Replacements in a nanobody designed against a TfoX C-terminal domain-containing protein

The target is a TfoX C-terminal domain-containing protein from Gammaproteobacteria.

Target sequence: MHPSQSELLQLKNLGLASVNILHSVGIRSRDDLHRVGPVEAFISIRSRGINASRVLLYALQGALLDVHWNDLDPDLKARLASEADRQLSASRAR

Starting nanobody, numbered sequentially rather than by an antibody scheme: QVQLVESGGGLVQVGGSLRLSCVVSGSVFIIDYMGWYRQAPGKRREMVADILGVTSLNYAGSVKGRFTISRDNAKKTSYLQMNNVKPEDTGVYYCRLYYKGLYWGQGTQVTVSS

Computed backbone of the complex, before any changes:
């Protein structure tokens, strides 16, 4: 599937650059993103050497919830950031 | 119109078990975050457990090892299995959902008696 034809482009927060990145980690649909999870997708992207910021993490969650990433509930943002930090720390402590 | 309905509350003996359920109704097509909170008389509402995405579980220290949160996306339902309950577990238990906004259920009373 070409990224320009991806159903991911229908989701809030996601543009062609984000969709290309998601395709590179095997996420091609809303269902894929939901099954993998936004935090896990973000970690997979970071493990590929892509220096994605927490804005991408929030964008992925917002894409699932149909919410602009900047309008996510602050407590949810904190929960996402905390979990991402935990998963990054766990992978480095191997 | 999104609604959360808790059930399964009631009276339970110290050391006993209780299973709470929270059913999500309305136009909710993706469930990614759900949580359980409780409020004891005279105290602030506090987080008990939550589930984020597929694998991320979080528990308050006071319930870790005794309570288990789970979720069935096909049924749009979250469960809180409460084992080895203590008097301090008494309170109103609320379900919480993030979906385009924040939603709370009406709450279900849990009373632990000796």

All structures and binding outcomes here are predictions from modeled interfaces, not measurements.

Round 1 changes the binder's Tyr98 to Arg, in CDR3. This variant is predicted to be a far weaker binder than the starting design, which remains the working design. Tyr98 hydrogen bonds to the target's Asp73 and lies against both that residue and Leu76. With Arg, no reliable binding pose emerges. A positive charge might seem suited to an aspartate neighbor, but the position probably needs nonpolar surface to cover the leucine.

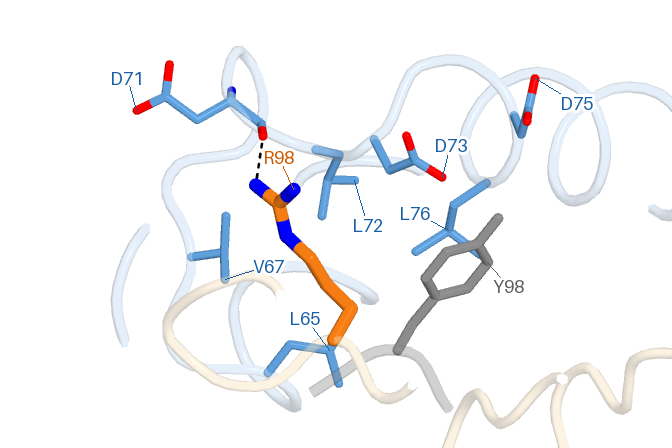
Tyr98 to Arg near the target's Asp73, Asp75 and Leu76, with the old side chain gray, the new one orange and target residues blue. Throughout, dashed lines are the polar contacts of just the one model drawn; the text counts only contacts that most of the models share.

Round 2 combines Ile30 to Ser in CDR1 with Lys100 to Met in CDR3. There is reason to expect that the pair makes binding weaker, and it is dropped. Ile30 rests on the target's Arg30 and His34, while Lys100 lies against the target's Asp66 and Val67 and forms a salt bridge with the aspartate. Neither new side chain keeps a steady contact. The nanobody shifts, gaining contacts through its Tyr33 and Val54 but losing others through Asp32, Asp50 and Leu52. Either replacement could be responsible.

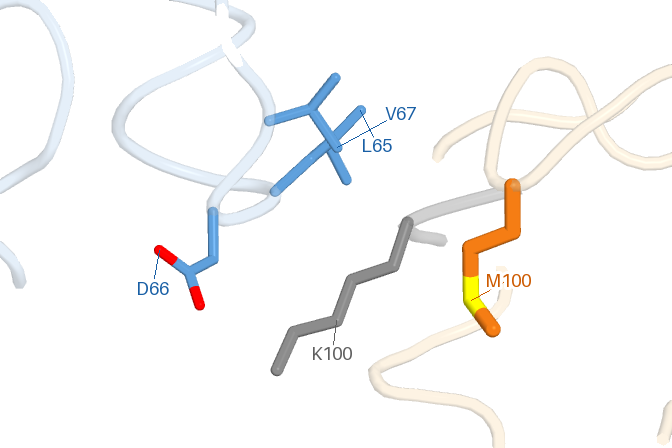
Lys100 to Met beside the target's Leu65, Asp66 and Val67.

Round 3 changes Tyr33 to Lys in CDR1. The binder carrying it is predicted to underperform the working design by a wide margin. Tyr33 only grazes the target's Leu76 and Arg79, yet the variant has no dependable pose. Such light contact does not explain the loss. A positive charge near that arginine may be unfavorable, or the ring may support the binder's own loops.

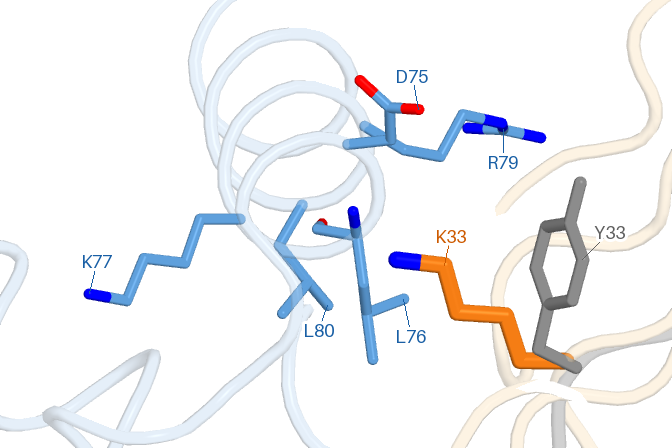
Tyr33 to Lys, overlaid on the earlier design's pose, near the target's Leu76 and Arg79.

Round 4 changes Thr55 to Ser in CDR2. Afterward, the modeled binder holds the target about as tightly as the working design does, so Thr stays. Thr55 hydrogen bonds to the target's Glu40, whereas Ser makes no lasting contact despite keeping a hydroxyl. That bond appears to contribute little.

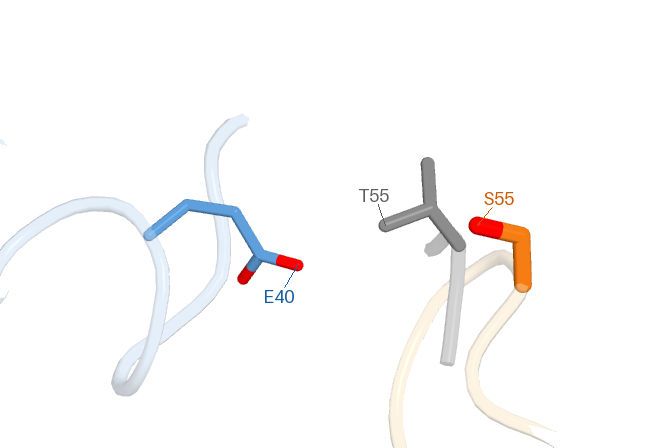
Thr55 to Ser near the target's Glu40.

Round 5 changes Thr55 to Lys. This variant is essentially no different from the working design in predicted binding and is not kept. Lys could in principle pair with the target's Glu40, but it finds no steady partner. Together with the Ser result, this suggests a tolerant position on which binding hardly depends.

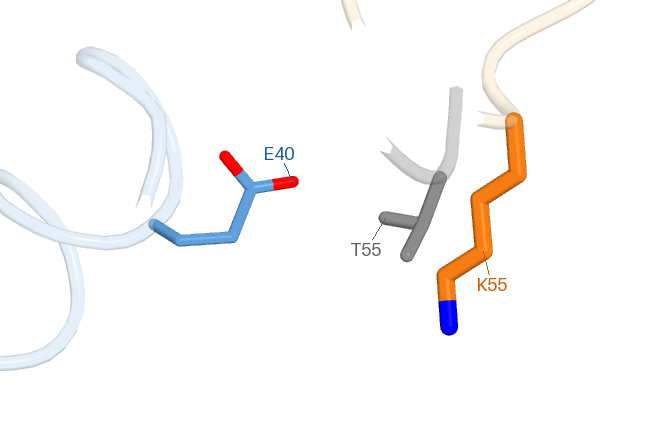
Thr55 to Lys near the target's Glu40.

Round 6 changes Tyr98 to Trp. The expectation is that binding becomes neither stronger nor weaker, and Tyr stays. The larger ring still covers the target's Asp73 and Leu76 but lacks the hydrogen bond to Asp73. Since Trp is tolerated and Arg is not, nonpolar packing seems to matter more here than a polar link to the aspartate.

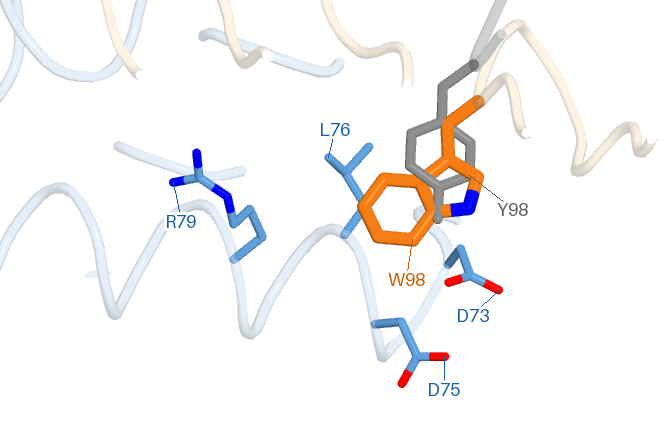
Tyr98 to Trp beside the target's Asp73, Asp75, Leu76 and Arg79.

Round 7 changes Asp50 to Gly in CDR2. With this replacement, the binder is predicted to fall far short of the working design. Asp50 sits against the target's helical Arg79 and forms a salt bridge with it. Gly offers neither charge nor side chain, and no convincing pose remains. The charge pair is probably an anchor, although the flexibility of glycine could also unsettle the binder.

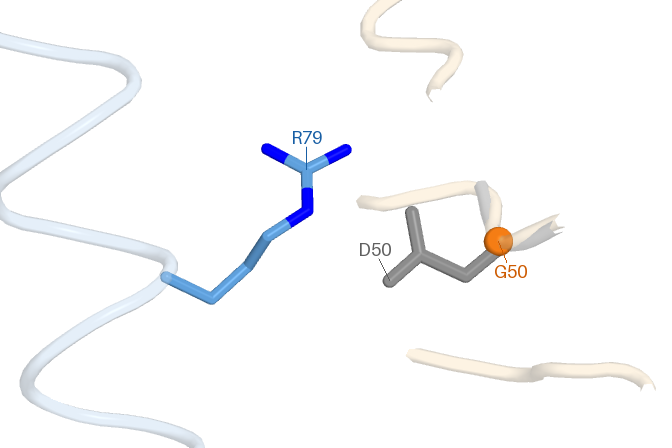
Asp50 to Gly, overlaid on the earlier design's pose, beside the target's Arg79.

Round 8 changes Ile30 to Leu. The binder is then expected to grip the target about as firmly as the working design does, and Ile stays. Where Ile touches the target's Arg30 and His34, Leu touches His34 and Leu64. The two side chains are alike in size and hydrophobicity, and they appear to trade one patch of packing for a comparable one.

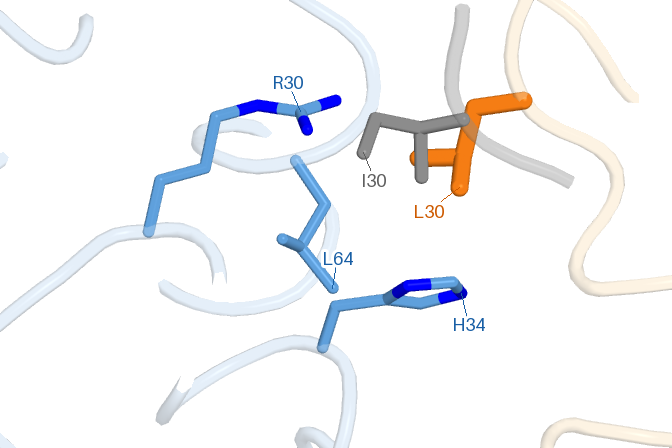
Ile30 to Leu among the target's Arg30, His34 and Leu64.

Round 9 combines Asp32 to Tyr in CDR1 with Leu102 to Ser in CDR3. This variant is a stronger predicted binder and becomes the working design, with both replacements carried forward. Asp32 hydrogen bonds to the target's Gln61, while Tyr spreads across the target's Gly37, Pro38 and Gln61. Leu102 has no steady contact, and Ser only brushes the target's Asp73. The binder's Tyr98 also gains packing against the target's Asp75. The broader surface covered by Tyr32 is a plausible cause, but the two replacements are not tested separately.

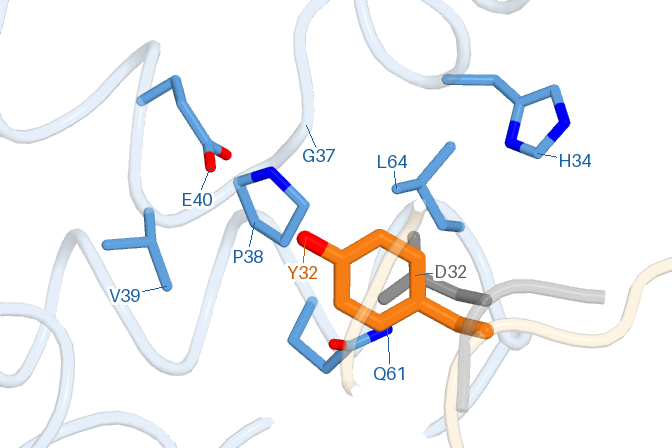
Asp32 to Tyr near the target's His34, Gly37, Pro38 and Gln61.

Round 10 combines Ile30 to Lys with Tyr33 to Arg. There is reason to expect much weaker binding, and neither is kept. In the working design, Ile30 now lies against the target's His34 and Leu64, and Tyr33 against its Leu76 and Arg79. The variant yields no trustworthy pose. Both replacements bring positive charge to partly hydrophobic surfaces. The result echoes Tyr33 to Lys, though the blame here cannot be divided.

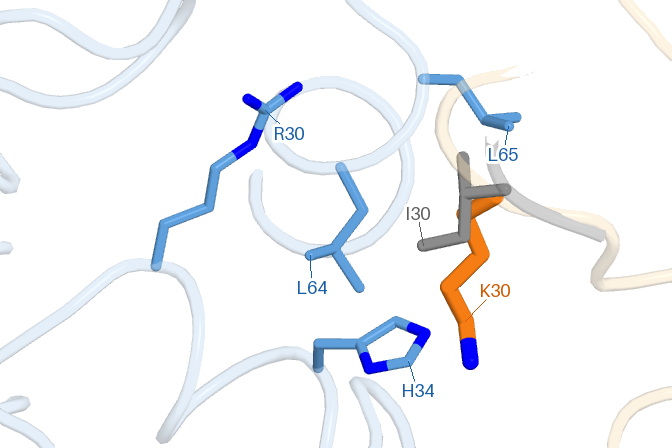
Ile30 to Lys near the target's Arg30, His34, Leu64 and Leu65.

Round 11 combines Tyr32 to Leu with Arg96 to Glu, the latter in CDR3. The binder carrying both is predicted to perform far below the working design, and the pair is discarded. Tyr32 covers the target's Gly37, Pro38 and Gln61, and Arg96 forms salt bridges with the target's Asp73 and Asp75. No reliable pose survives. Placing Glu opposite these aspartates would turn attraction into repulsion, a likely explanation, but losing the ring at position 32 may contribute too.

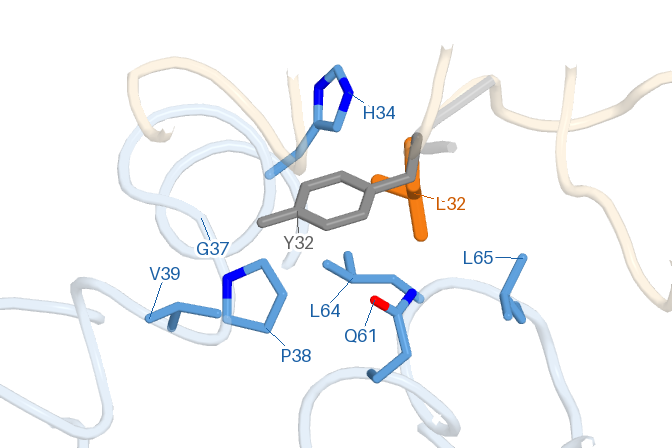
Tyr32 to Leu near the target's Gly37, Pro38 and Gln61.

Round 12 changes Tyr98 to Leu. After this replacement, the modeled binder holds the target much more tightly, and it becomes the working design. Leu meets the same target residues as Tyr: Asp73, Asp75 and Leu76. Elsewhere, the binder's Phe29 gains packing on the target's Leu65, and its Arg96 on Asp75. The binder's Tyr32 leaves the target's Gly37, and Lys100 loses its salt bridge to Asp66.

The contacts at position 98 alone do not explain so large a gain. A compact hydrophobic side chain may let the surrounding loops settle better. That would fit the earlier variants, with the bulky Tyr and Trp serviceable and the charged Arg poorly tolerated.

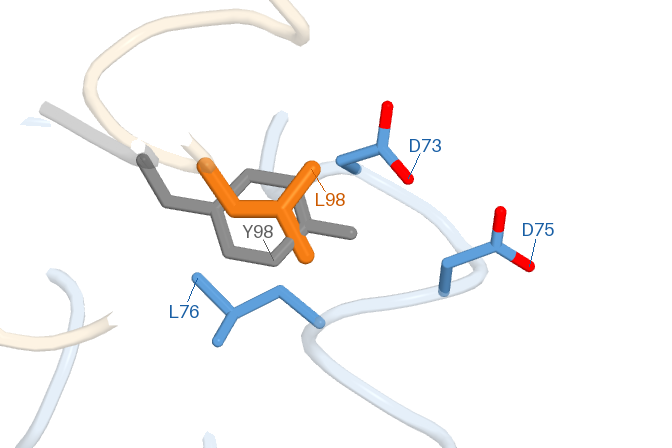
Tyr98 to Leu against the target's Asp73, Asp75 and Leu76.

Round 13 changes Tyr32 to Met. The variant is about equal to the working design in predicted binding, so Tyr stays. By now Tyr32 hydrogen bonds to the target's His34 and packs against His34, Gln61, Leu64 and Leu65. Met gives up His34, keeps the others and reaches the target's Pro38. The binder's Ser56 also loses a hydrogen bond to the target's Arg79. Filling this largely uncharged patch appears to matter more than having an aromatic ring.

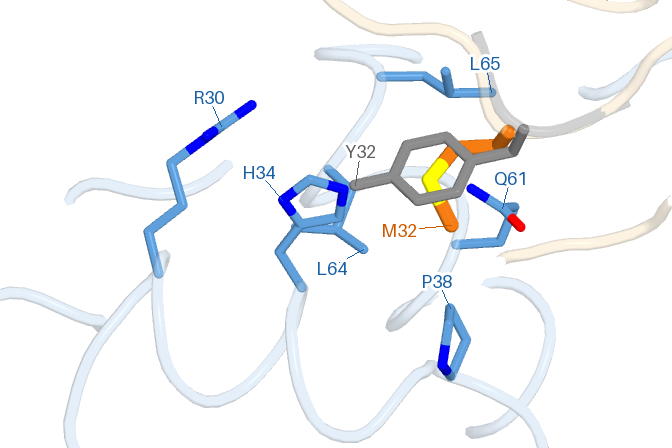
Tyr32 to Met among the target's His34, Pro38, Gln61, Leu64 and Leu65.

Round 14 combines Phe29 to Pro in CDR1 with Asn58 to Arg in CDR2. Binding is expected to weaken, and the working design stands. Phe29 rests on the target's Leu65, a contact that Pro does not maintain. Asn58 scarcely reaches the target's Arg79, whereas Arg presses against it and brings like charges together. The binder's Ser56 again loses a hydrogen bond to that arginine. Lost hydrophobic contact and repulsion are both plausible costs, and this round cannot separate them.

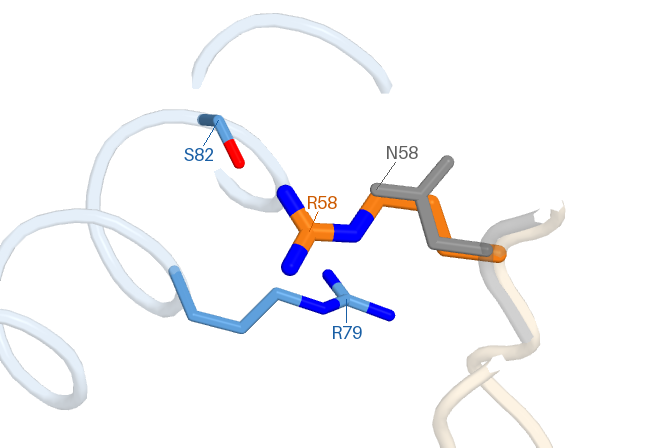
Asn58 to Arg near the target's Arg79 and Ser82.

Round 15 changes Leu52 to Tyr in CDR2. The binder carrying it is predicted to outperform the working design and takes its place. Leu52 lies against the target's Arg79, Leu80 and Glu83. Tyr keeps Arg79 and Leu80, leaves Glu83, and extends to the target's Leu76 and Gln61, hydrogen bonding to the glutamine. The gain probably comes from a ring that covers hydrophobic helix surface while its hydroxyl reaches a polar partner.

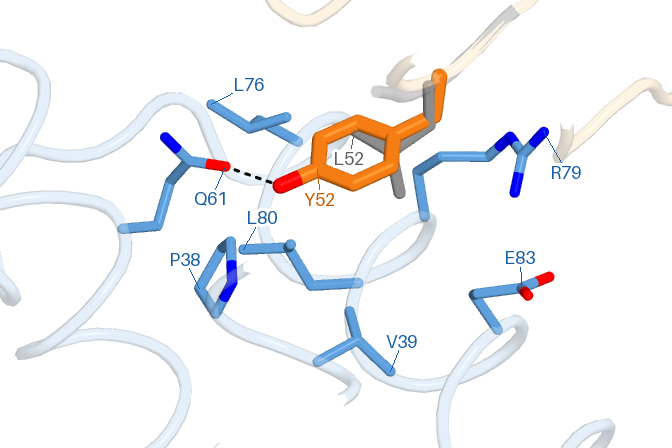
Leu52 to Tyr among the target's Gln61, Leu76, Arg79, Leu80 and Glu83.

Round 16 changes Tyr99 to Phe in CDR3. The computed hold on the target is about as tight as that of the working design, and Tyr stays. Both rings sit against the target's Leu65, so the hydroxyl seems dispensable. The binder's Lys100 regains its salt bridge with the target's Asp66, without a clear overall benefit.

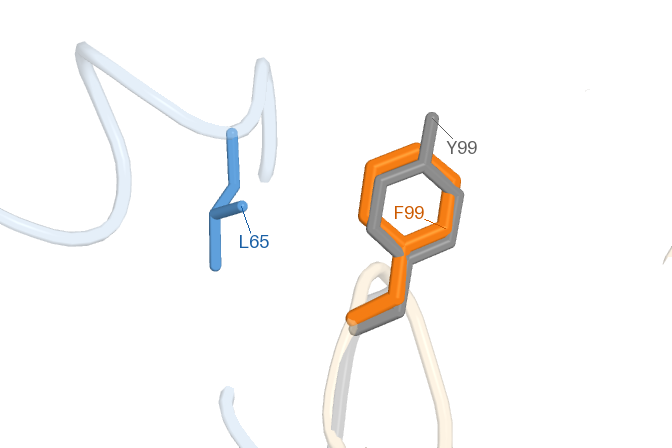
Tyr99 to Phe beside the target's Leu65.

Round 17 changes Ser56 to Thr in CDR2. This variant is predicted to be a weaker binder than the working design and is not kept. Ser56 makes a backbone hydrogen bond to the target's Arg79, along with side-chain hydrogen bonds to the target's Arg79 and Glu83. Thr retains the backbone bond and the packing against Glu83 but loses the side-chain bonds. The binder's Tyr52 also loses contact with Arg79. The added methyl group may keep the hydroxyl from facing its partners.

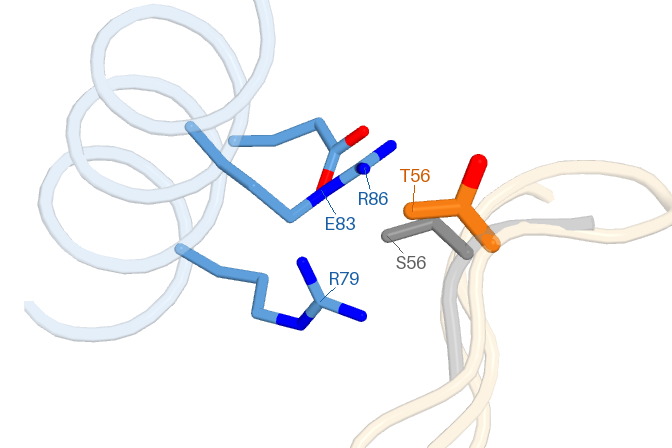
Ser56 to Thr near the target's Arg79, Glu83 and Arg86.

The best design overall comes from round 15 and carries Asp32 to Tyr, Leu52 to Tyr, Tyr98 to Leu and Leu102 to Ser. Its interface is modeled with confidence, and it is predicted to bind far more strongly than the starting nanobody.

Final sequence: QVQLVESGGGLVQVGGSLRLSCVVSGSVFIIYYMGWYRQAPGKRREMVADIYGVTSLNYAGSVKGRFTISRDNAKKTSYLQMNNVKPEDTGVYYCRLLYKGSYWGQGTQVTVSS

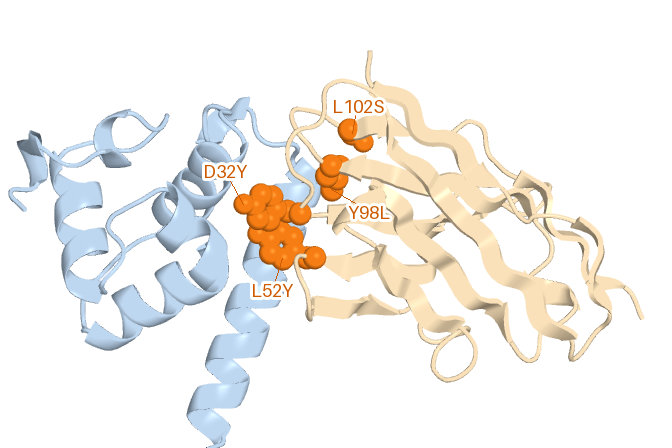
The whole final complex, with the target pale blue, the binder pale orange and the side chains that differ from the start as orange spheres.

Against this mostly helical site, the predictions favor hydrophobic packing supported by matched charges. Around the target's Arg79, they favor the binder's Asp50 as a charge partner, Tyr33 alongside it, and a small Ser56 that can also reach the target's Glu83. Binder position 52 does better with Tyr than Leu, covering the target's Leu76 and Leu80 while bonding to Gln61. At the target's Asp73 and Asp75, the favored arrangement is the binder's Arg96 for the salt bridges and a compact Leu98 that also covers the target's Leu76.

Across the target's His34, Gln61, Leu64 and Leu65, the predictions favor substantial, uncharged binder side chains: Tyr or Met at 32, Ile or Leu at 30, and Tyr or Phe at 99, with Phe29 adding contact. The binder's position 55 is tolerant, and the salt bridge from its Lys100 appears optional.

The predictions argue against Arg at binder position 98, positive charge at 33, Gly at 50 and Thr at 56. Less certainly, because the evidence comes from paired replacements, they also disfavor Glu at 96, Arg at 58, Pro at 29, and Ser or Lys at 30.